# Reshaping a minibinder against an ArsR family regulator

The binder covers a largely loop-built surface of an ArsR family transcriptional regulator from Pseudomonadota, where aromatic side chains lie among several arginines.

Target sequence: MVFSGDAAPPLRTGPRDPALRKARICYDHLAGEMGVRLFERMVQDRWLADDLSITTRGTAKLAEIGLSLADLPPSNRPMCRACLDWSQRRQHLAGRLGQAVLDRMLAQTWARRMPNSRVISFTPEGERRFNAWVG

Starting binder, 77 residues: NNIDVKKLVDFNVKELMDELKKQGLSPDTVEDIFFAWLKEKGKAENLSEDEKMKMIHEFMELLVEYDEKLEKEEKQQ

Modelled complex:
């Protein structure tokens, strides 16, 4: 009989710090639970097509937060890319759009970057706005 | 962390990861150091956005492997 010493807890994923797990910056885009939730909603509700191109519905949803694709700086970067989120073992939105969405949330003061940290800290009102927008 | 990432700018992603694992740093701290290192390496080598994203992709795969290895070691204690 193998005793409880060998029955470690199920594998934990991601940062030990709950704030980092919830929302953090990954290079220039939103990662963590909130980043994954956003990307999965975009795919599930077809803001993005299967090839990650932005649909008409996606364009309308982005406009709800004041984001116009025509206003983005010129770039050779892919508009949308999936990025592995090591904390969730799922994907979050990267590419030009990933950067633009995070920048927009910060500009609207839904959240702020914490000093000396990768945490993206949502205010209570910012989180309510994120939840209303993402669903 | 006490890591001076400017002294590591000549490392590639794998070499950086190996060094940080050797020091026993947590995955949280490794991620912090990676992005600080990427900023310094990007400046030193004038990396394009595509080159940085490739390094990020490689790093994330290695970080998942490291995180899983640490979890399995904790499970066996």
């Amino acid at each position: 009989m193998v005793f409880s010493g060998d029955a470690a807890p199920p594998l934990r994923t991601g940062p030990r710090d709950p704030a980092l797990r919830k929302a953090r910056i990954c290079y220039d885009h939103l990662a963590g639970e909130m980043g994954v939730r956003l990307f999965e909603r975009m795919v599930q509700d077809r803001w993005l097509a299967d090839d990650l191109s932005i649909t008409t519905r996606g364009t309308a949803k982005l406009a709800e937060i004041g984001l116009s694709l025509a206003d983005l700086p010129p770039s050779n970067r892919p508009m949308c890319r999936a990025c592995l989120d090591w904390s969730q073992r799922r994907q979050h939105l990267a590419g030009r759009l990933g950067q633009a969405v995070l920048d927009r949330m910060l500009a609207q003061t839904w959240a702020r970057r914490m000093p000396n940290s990768r945490v993206i800290s949502f205010t209570p009102e910012g989180e309510r706005r994120f939840n209303a927008w993402v669903g | 962390n006490n890591i001076d990432v400017k002294k590591l700018v000549d490392f590639n992603v794998k070499e950086l990861m190996d060094e940080l694992k050797k020091q026993g740093l947590s995955p949280d701290t490794v991620e912090d150091i990676f992005f600080a290192w990427l900023k310094e390496k990007g400046k030193a080598e004038n990396l394009s956005e595509d080159e940085k994203m490739k390094m990020i992709h490689e790093f994330m795969e290695l970080l998942v492997e490291y995180d899983e290895k640490l979890e399995k070691e904790e499970k066996q204690q």

The binder's second and third helices lie across target Tyr27, Leu84 and Trp86, with acidic side chains reaching toward target Arg16, Arg24, Arg89 and Arg118. The structures are models, so every effect on binding described here is a prediction rather than a measurement.

All changes are made to the binder. Each variant is built on and compared with the reference, the best design so far.

## 1. N46G and H57Q

Neither binder Asn46, in a loop, nor His57, in the third helix, holds a steady target contact. The modelled interaction gets stronger, and both changes enter the reference. Gln57 only grazes target Arg81 and Gly46 touches nothing, so contacts hardly explain the gain; glycine may suit the loop's shape.

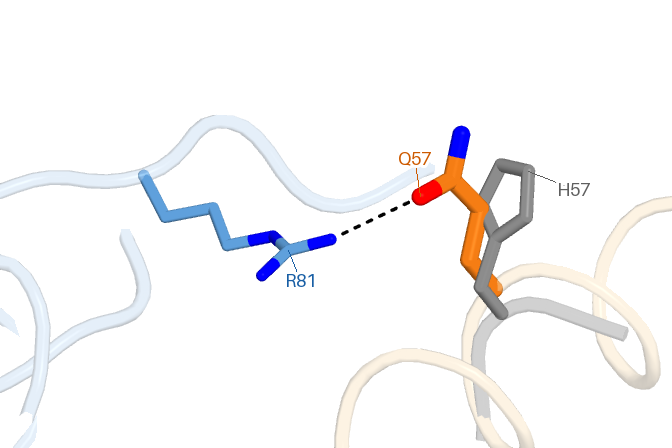
H57Q beside target Arg81, with the old side chain gray, the new one orange and target residues blue. These views use one predicted model apiece and draw its polar contacts as dashes; the discussion ignores those that don't recur across predictions.

## 2. L63I

Binder Leu63, in the third helix, rests against target Trp86. Predicted binding is about the same, and leucine stays. Isoleucine meets the same ring, suggesting that either hydrophobic shape serves.

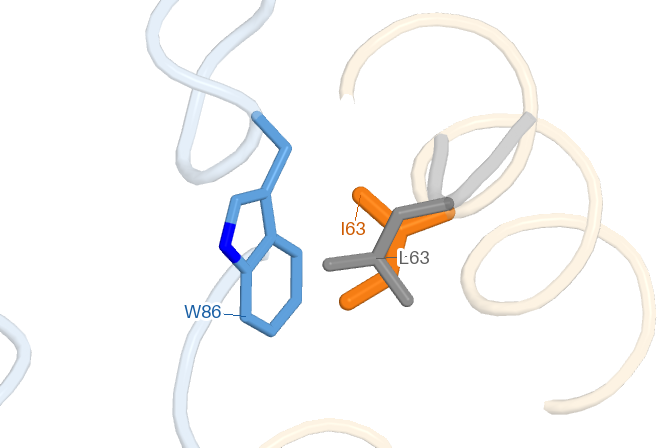
L63I beside target Trp86.

## 3. D67L

In the third helix, binder Asp67 pairs with target Arg89, hydrogen-bonds to the Gly14 backbone and touches Trp86. The calculation shows no clear preference, so aspartate remains. Leucine lies against target Leu11, Arg12, Trp86 and Arg89, perhaps repaying the lost polar bonds with nonpolar contact.

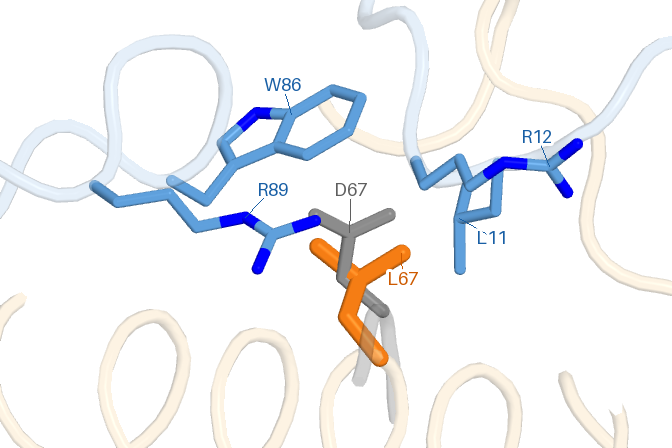
D67L with target Leu11, Arg12, Trp86 and Arg89, the old binder overlaid on the new pose.

## 4. E31L, E74Q and K75M

Binder Glu31, in the second helix, forms salt bridges with target Arg24 and Arg118 and hydrogen-bonds to Trp86. Binder Glu74 pairs with target Arg16, while Lys75 skims target Pro9. This variant is a far poorer predicted binder. Leu31 keeps only contact with target Trp86, Gln74 loses its partner, and Met75 brushes target Leu11. Removing acids from this basic surface is the likely cost.

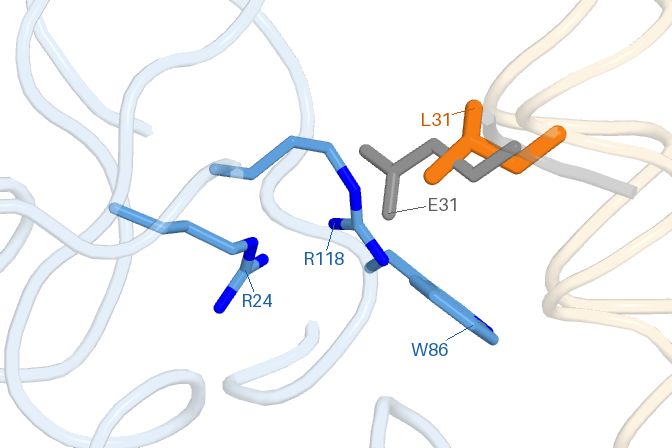
E31L among target Arg24, Trp86 and Arg118.

## 5. D28E

Early in the second helix, binder Asp28 touches target Pro15 and hydrogen-bonds to the Arg16 backbone. The change is computed to be favorable and joins the reference. Glutamate makes the same contacts, so the reason is uncertain; its extra methylene may let it reach the backbone more comfortably.

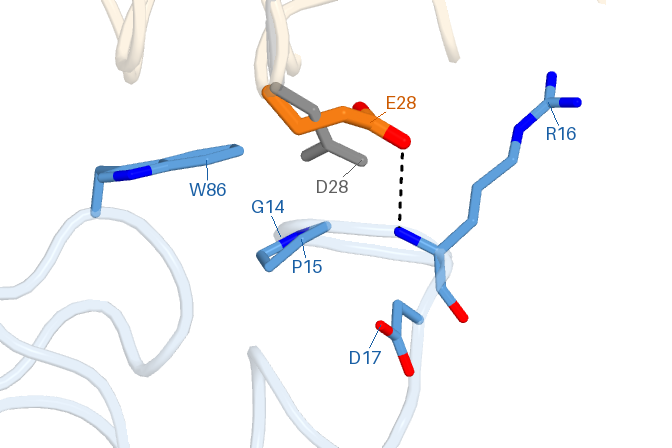
D28E with target Pro15, Arg16 and neighboring residues.

## 6. T29I and M53H

Binder Thr29 has no lasting target contact, and Met53, in the third helix, leans on target His29. The modelled interaction is essentially unchanged, and neither change is kept. Ile29 makes no contact either, while His53 meets target Arg81 and Cys83. Binder Gln57 gains a backbone hydrogen bond to target Leu84, but binder Asp67 loses its salt bridge to target Arg89, possibly an even trade.

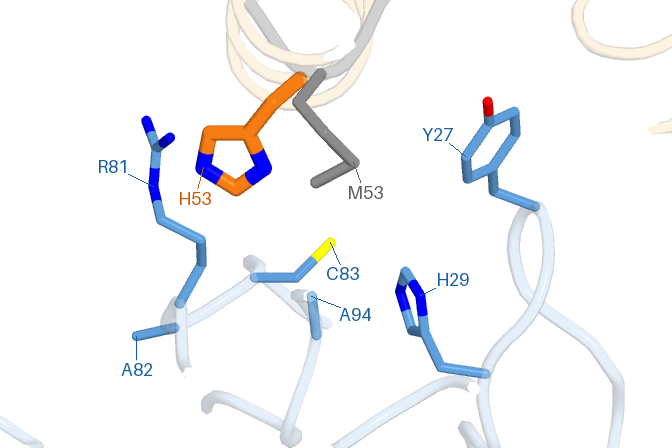
M53H near target His29, Arg81 and Cys83.

## 7. L38E, E49K and Q57Y

Binder Glu49, early in the third helix, hydrogen-bonds to target Tyr27 and lies against Arg77. Binder Leu38 and Gln57 just graze target Tyr27 and Ala82, respectively. The calculation strongly disfavors the variant, and the reference stands. No reliable bound arrangement emerges. Lysine near target Arg77 could be repelled, or Glu38 could unsettle the binder's fold.

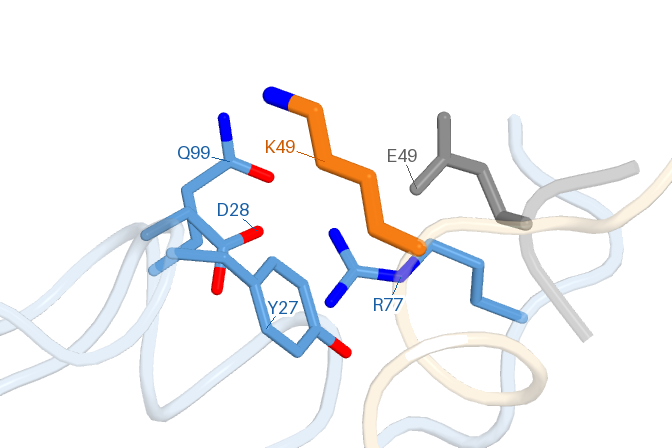
E49K near target Tyr27 and Arg77.

## 8. E49R, L63V and E68D

Binder Glu49 contacts target Tyr27 and Arg77, Leu63 meets target Trp86, and Glu68 pairs with target Arg89. The modelled interaction gets much weaker. Val63 and Asp68 keep their partners, though with shorter side chains. Arg49 finds a salt bridge to target Asp28, but abandons target Tyr27 and brings positive charge close to Arg77. Both variants with a basic residue here fare badly, though neither isolates it.

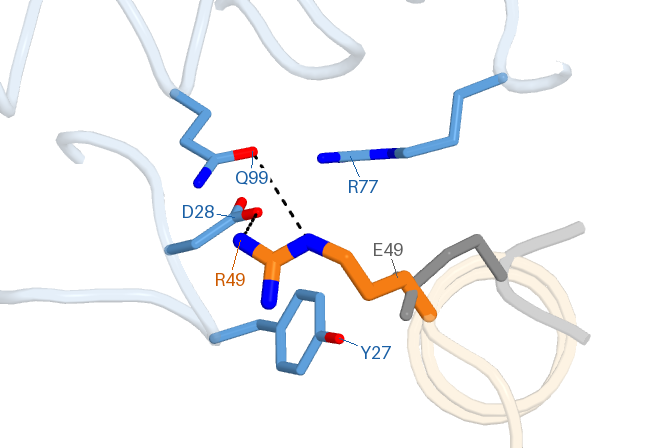
E49R with target Tyr27, Asp28 and Arg77.

## 9. Q23K and S26L

Binder Gln23, in the first helix, and Ser26, in the following loop, make no steady target contact. The pair is computed to be highly unfavorable, and the model cannot place the binder with confidence. Serine just before a helix often caps it with a hydrogen bond, which leucine cannot do, so the damage may be internal.

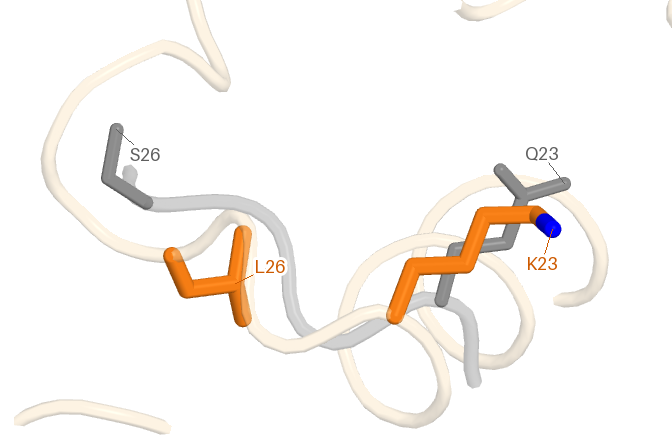
S26L and Q23K, with no target residue close enough to draw.

## 10. E28V, E61D and E71Q

Binder Glu28 hydrogen-bonds to the backbone of target Arg16, Glu61 brushes target Leu84, and Glu71 rests on target Leu11 and Arg12. The result is a much poorer predicted binder. Asp61 still skims target Leu84, and Gln71 bonds to the target's Arg12 backbone. Val28 touches target Pro15 and Leu20 but loses the hydrogen bond, and binder Glu31 parts from target Arg24. Lost polar anchoring may be responsible.

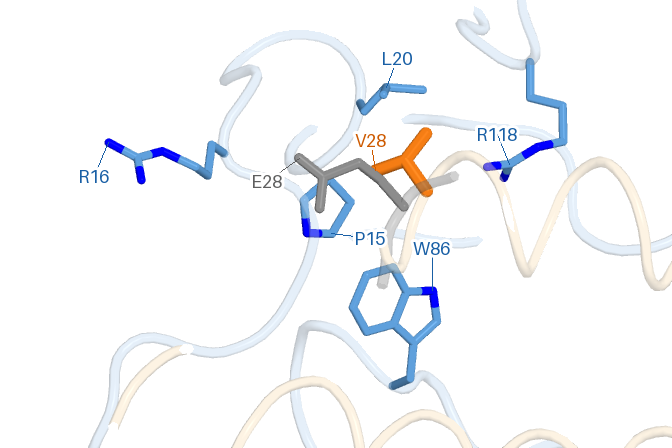
E28V with target Pro15, Arg16 and Leu20.

## 11. D67L and E71K

Binder Asp67 engages target Gly14, Trp86 and Arg89, one helical turn from Glu71, which lies on target Leu11 and Arg12. Predicted binding weakens sharply. Leu67 touches target Thr13 and Trp86, while Lys71 sits near the like charge of target Arg89. D67L alone was neutral in an earlier reference, which points to the lysine, or to losing both acids together.

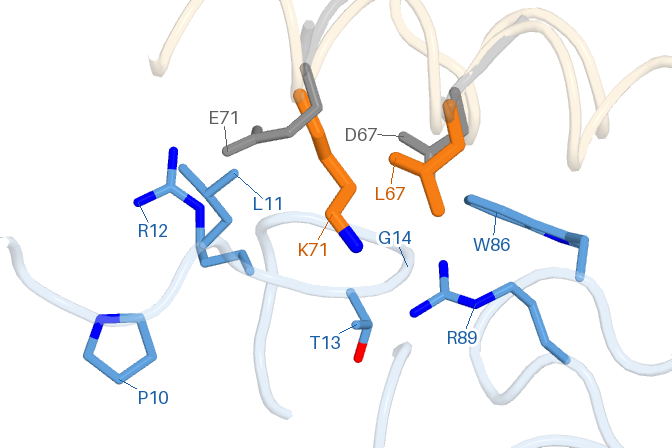
D67L and E71K near target Leu11, Arg12, Trp86 and Arg89.

## 12. E28L, E31L and Q57E

Binder Glu28 bonds to the target's Arg16 backbone, Glu31 bridges target Arg24 and Arg118, and Gln57 lightly touches target Ala82. The calculation heavily disfavors this combination. Both leucines reach target Trp86, and Glu57 pairs with target Arg81. These gains apparently cannot replace the second helix's polar bonds, echoing the earlier variant with E31L.

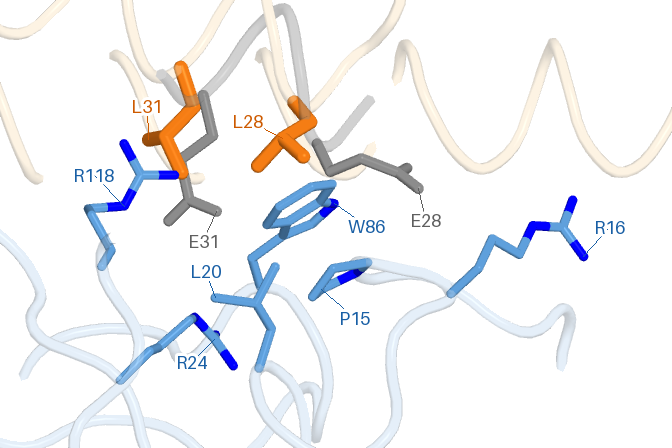
E31L and E28L with target Arg16, Arg24, Trp86 and Arg118.

## 13. M53H, E68I and K69E

Binder Met53 touches target His29, Glu68 forms a salt bridge with target Arg89, and Lys69 has no steady partner. This variant is a better predicted binder and becomes the reference. His53 lies against target Arg81, and Ile68 against Arg89, presumably along its nonpolar stem. Binder Glu49 gains a salt bridge to target Arg77, and Gln57 a hydrogen bond to the target's Leu84 backbone. Glu69 touches nothing but may improve overall charge complementarity. M53H brought no gain alongside T29I, and no single change can be credited.

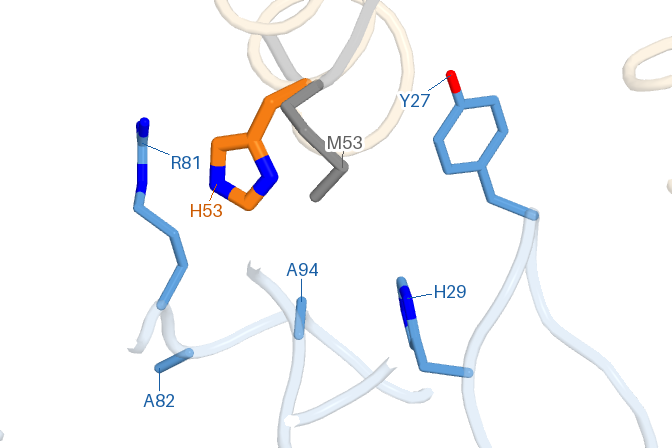
M53H near target His29 and Arg81.

## 14. K22S, S26L and E61V

Binder Lys22 and Ser26 lack steady target contacts, while Glu61 now rests on target Leu84. The modelled interaction becomes far weaker, leaving the reference in place. Ser22 and Leu26 make no contacts, Val61 only skims target Leu84, and binder Asp67 and Glu71 lose their salt bridges to target Arg89. A disturbed helix cap might shift the whole binder.

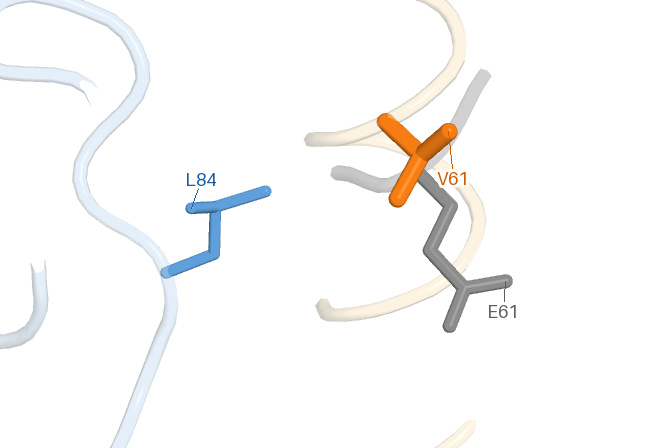
E61V beside target Leu84.

## 15. F35T, D67S and I68L

Binder Phe35, in the second helix, covers target Cys26, Tyr27 and Arg118. Asp67 pairs with target Arg12 and Arg89, and Ile68 leans on the latter. These changes are computed to be very unfavorable. Thr35 scarcely reaches target Arg118, Ser67 keeps the bond to target Gly14 without the salt bridges, and Leu68 moves to target Leu11 and Thr13. Losses of aromatic packing and charge pairing may both contribute.

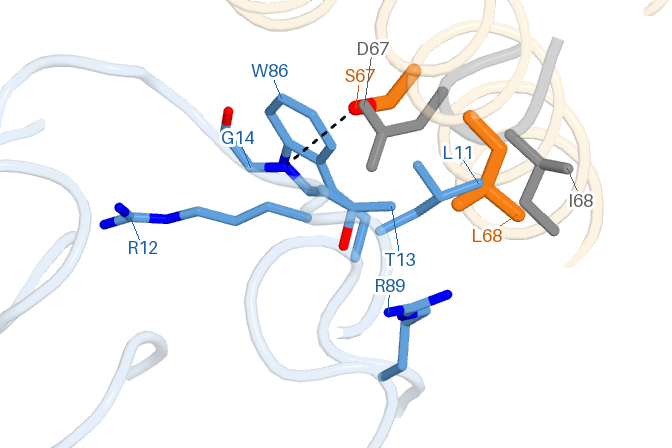
D67S and I68L with target Leu11, Arg12, Gly14 and Arg89.

## 16. E28R, F35Y and I56F

Binder Glu28 holds the backbone of target Arg16, while Phe35 and Ile56 both contact target Tyr27. The variant is strongly disfavored by the calculation, which finds no dependable binding arrangement. Arg28 would add positive charge near target Arg118, and the larger side chains might crowd target Tyr27, but neither explanation can be confirmed.

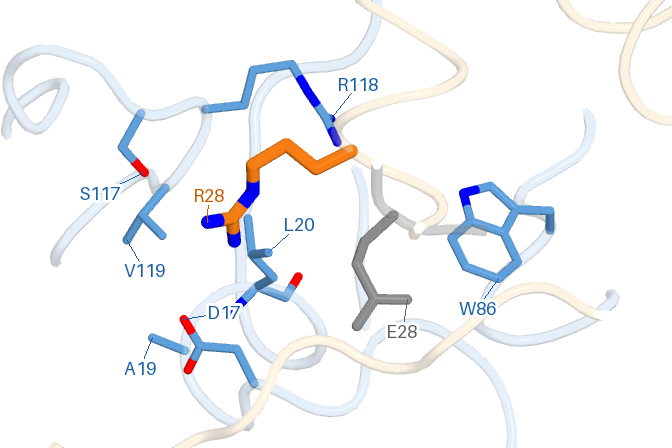
E28R near target Asp17, Leu20 and Arg118, the variant overlaid on the earlier design's pose.

## 17. S26L and A36E

Neither binder Ser26 nor Ala36, in the second helix, steadily contacts the target. Predicted binding again falls steeply, and both changes are dropped. The new residues also make no contact, yet binder Asp67 and Glu71 lose their pairing with target Arg89. Every variant containing S26L fares badly, consistent with a structural role for serine, although it is never changed alone.

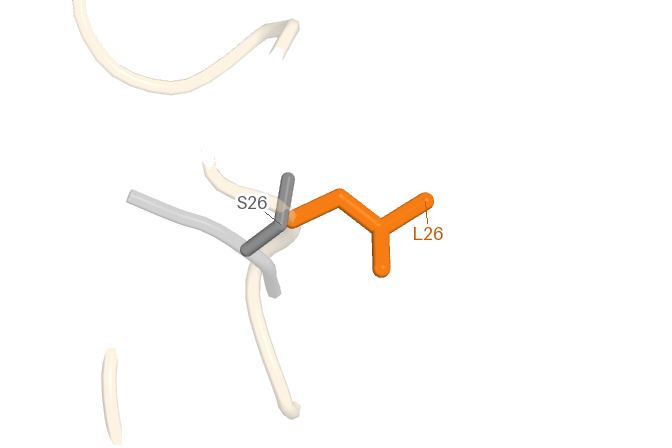
S26L, with no target residue near enough to draw.

## The resulting design

The best design is variant 13, carrying D28E, N46G, M53H, H57Q, E68I and K69E. It is a far better predicted binder than the start, with a confidently modelled interface.

Final sequence: NNIDVKKLVDFNVKELMDELKKQGLSPETVEDIFFAWLKEKGKAEGLSEDEKHKMIQEFMELLVEYDIELEKEEKQQ

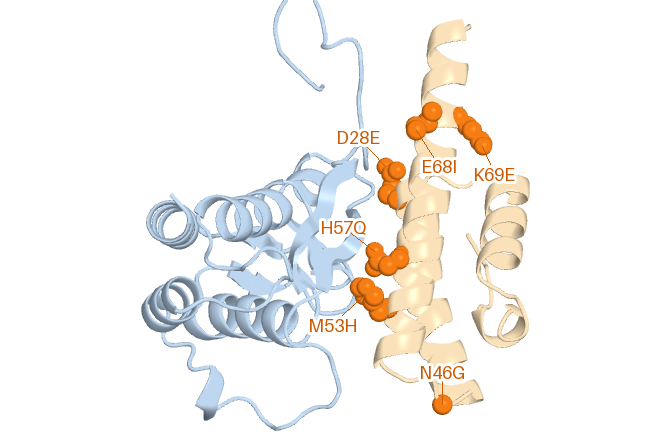
The final complex, with the target pale blue, the binder pale orange and side chains that differ from the start as orange spheres.

## What this target wants

The predictions favor hydrophobic contact surrounded by acids. Binder Phe35 and Ile56 meet target Tyr27, while Pro27, Met60, Leu63 and Val64 gather around target Trp86. Isoleucine also serves at binder position 63.

Among the binder's acids, Glu31 bridges target Arg24 and Arg118, Glu49 engages target Tyr27 and Arg77, and Asp67, Glu71 and Glu74 face the target's Arg12, Arg16 and Arg89 cluster. At binder position 28, glutamate is preferred to aspartate. Not every salt bridge is needed: leucine is tolerated at 67 on its own, and the best design has isoleucine at 68, along with histidine and glutamine at 53 and 57 facing the target's Arg81 to Leu84 stretch.

The calculations argue against positive charge at binder positions 28, 49 and 71, aliphatic replacements at 28 and 31, shrinking Phe35, and leucine in place of Ser26. These warnings come from combined changes, so they are less certain for any single position.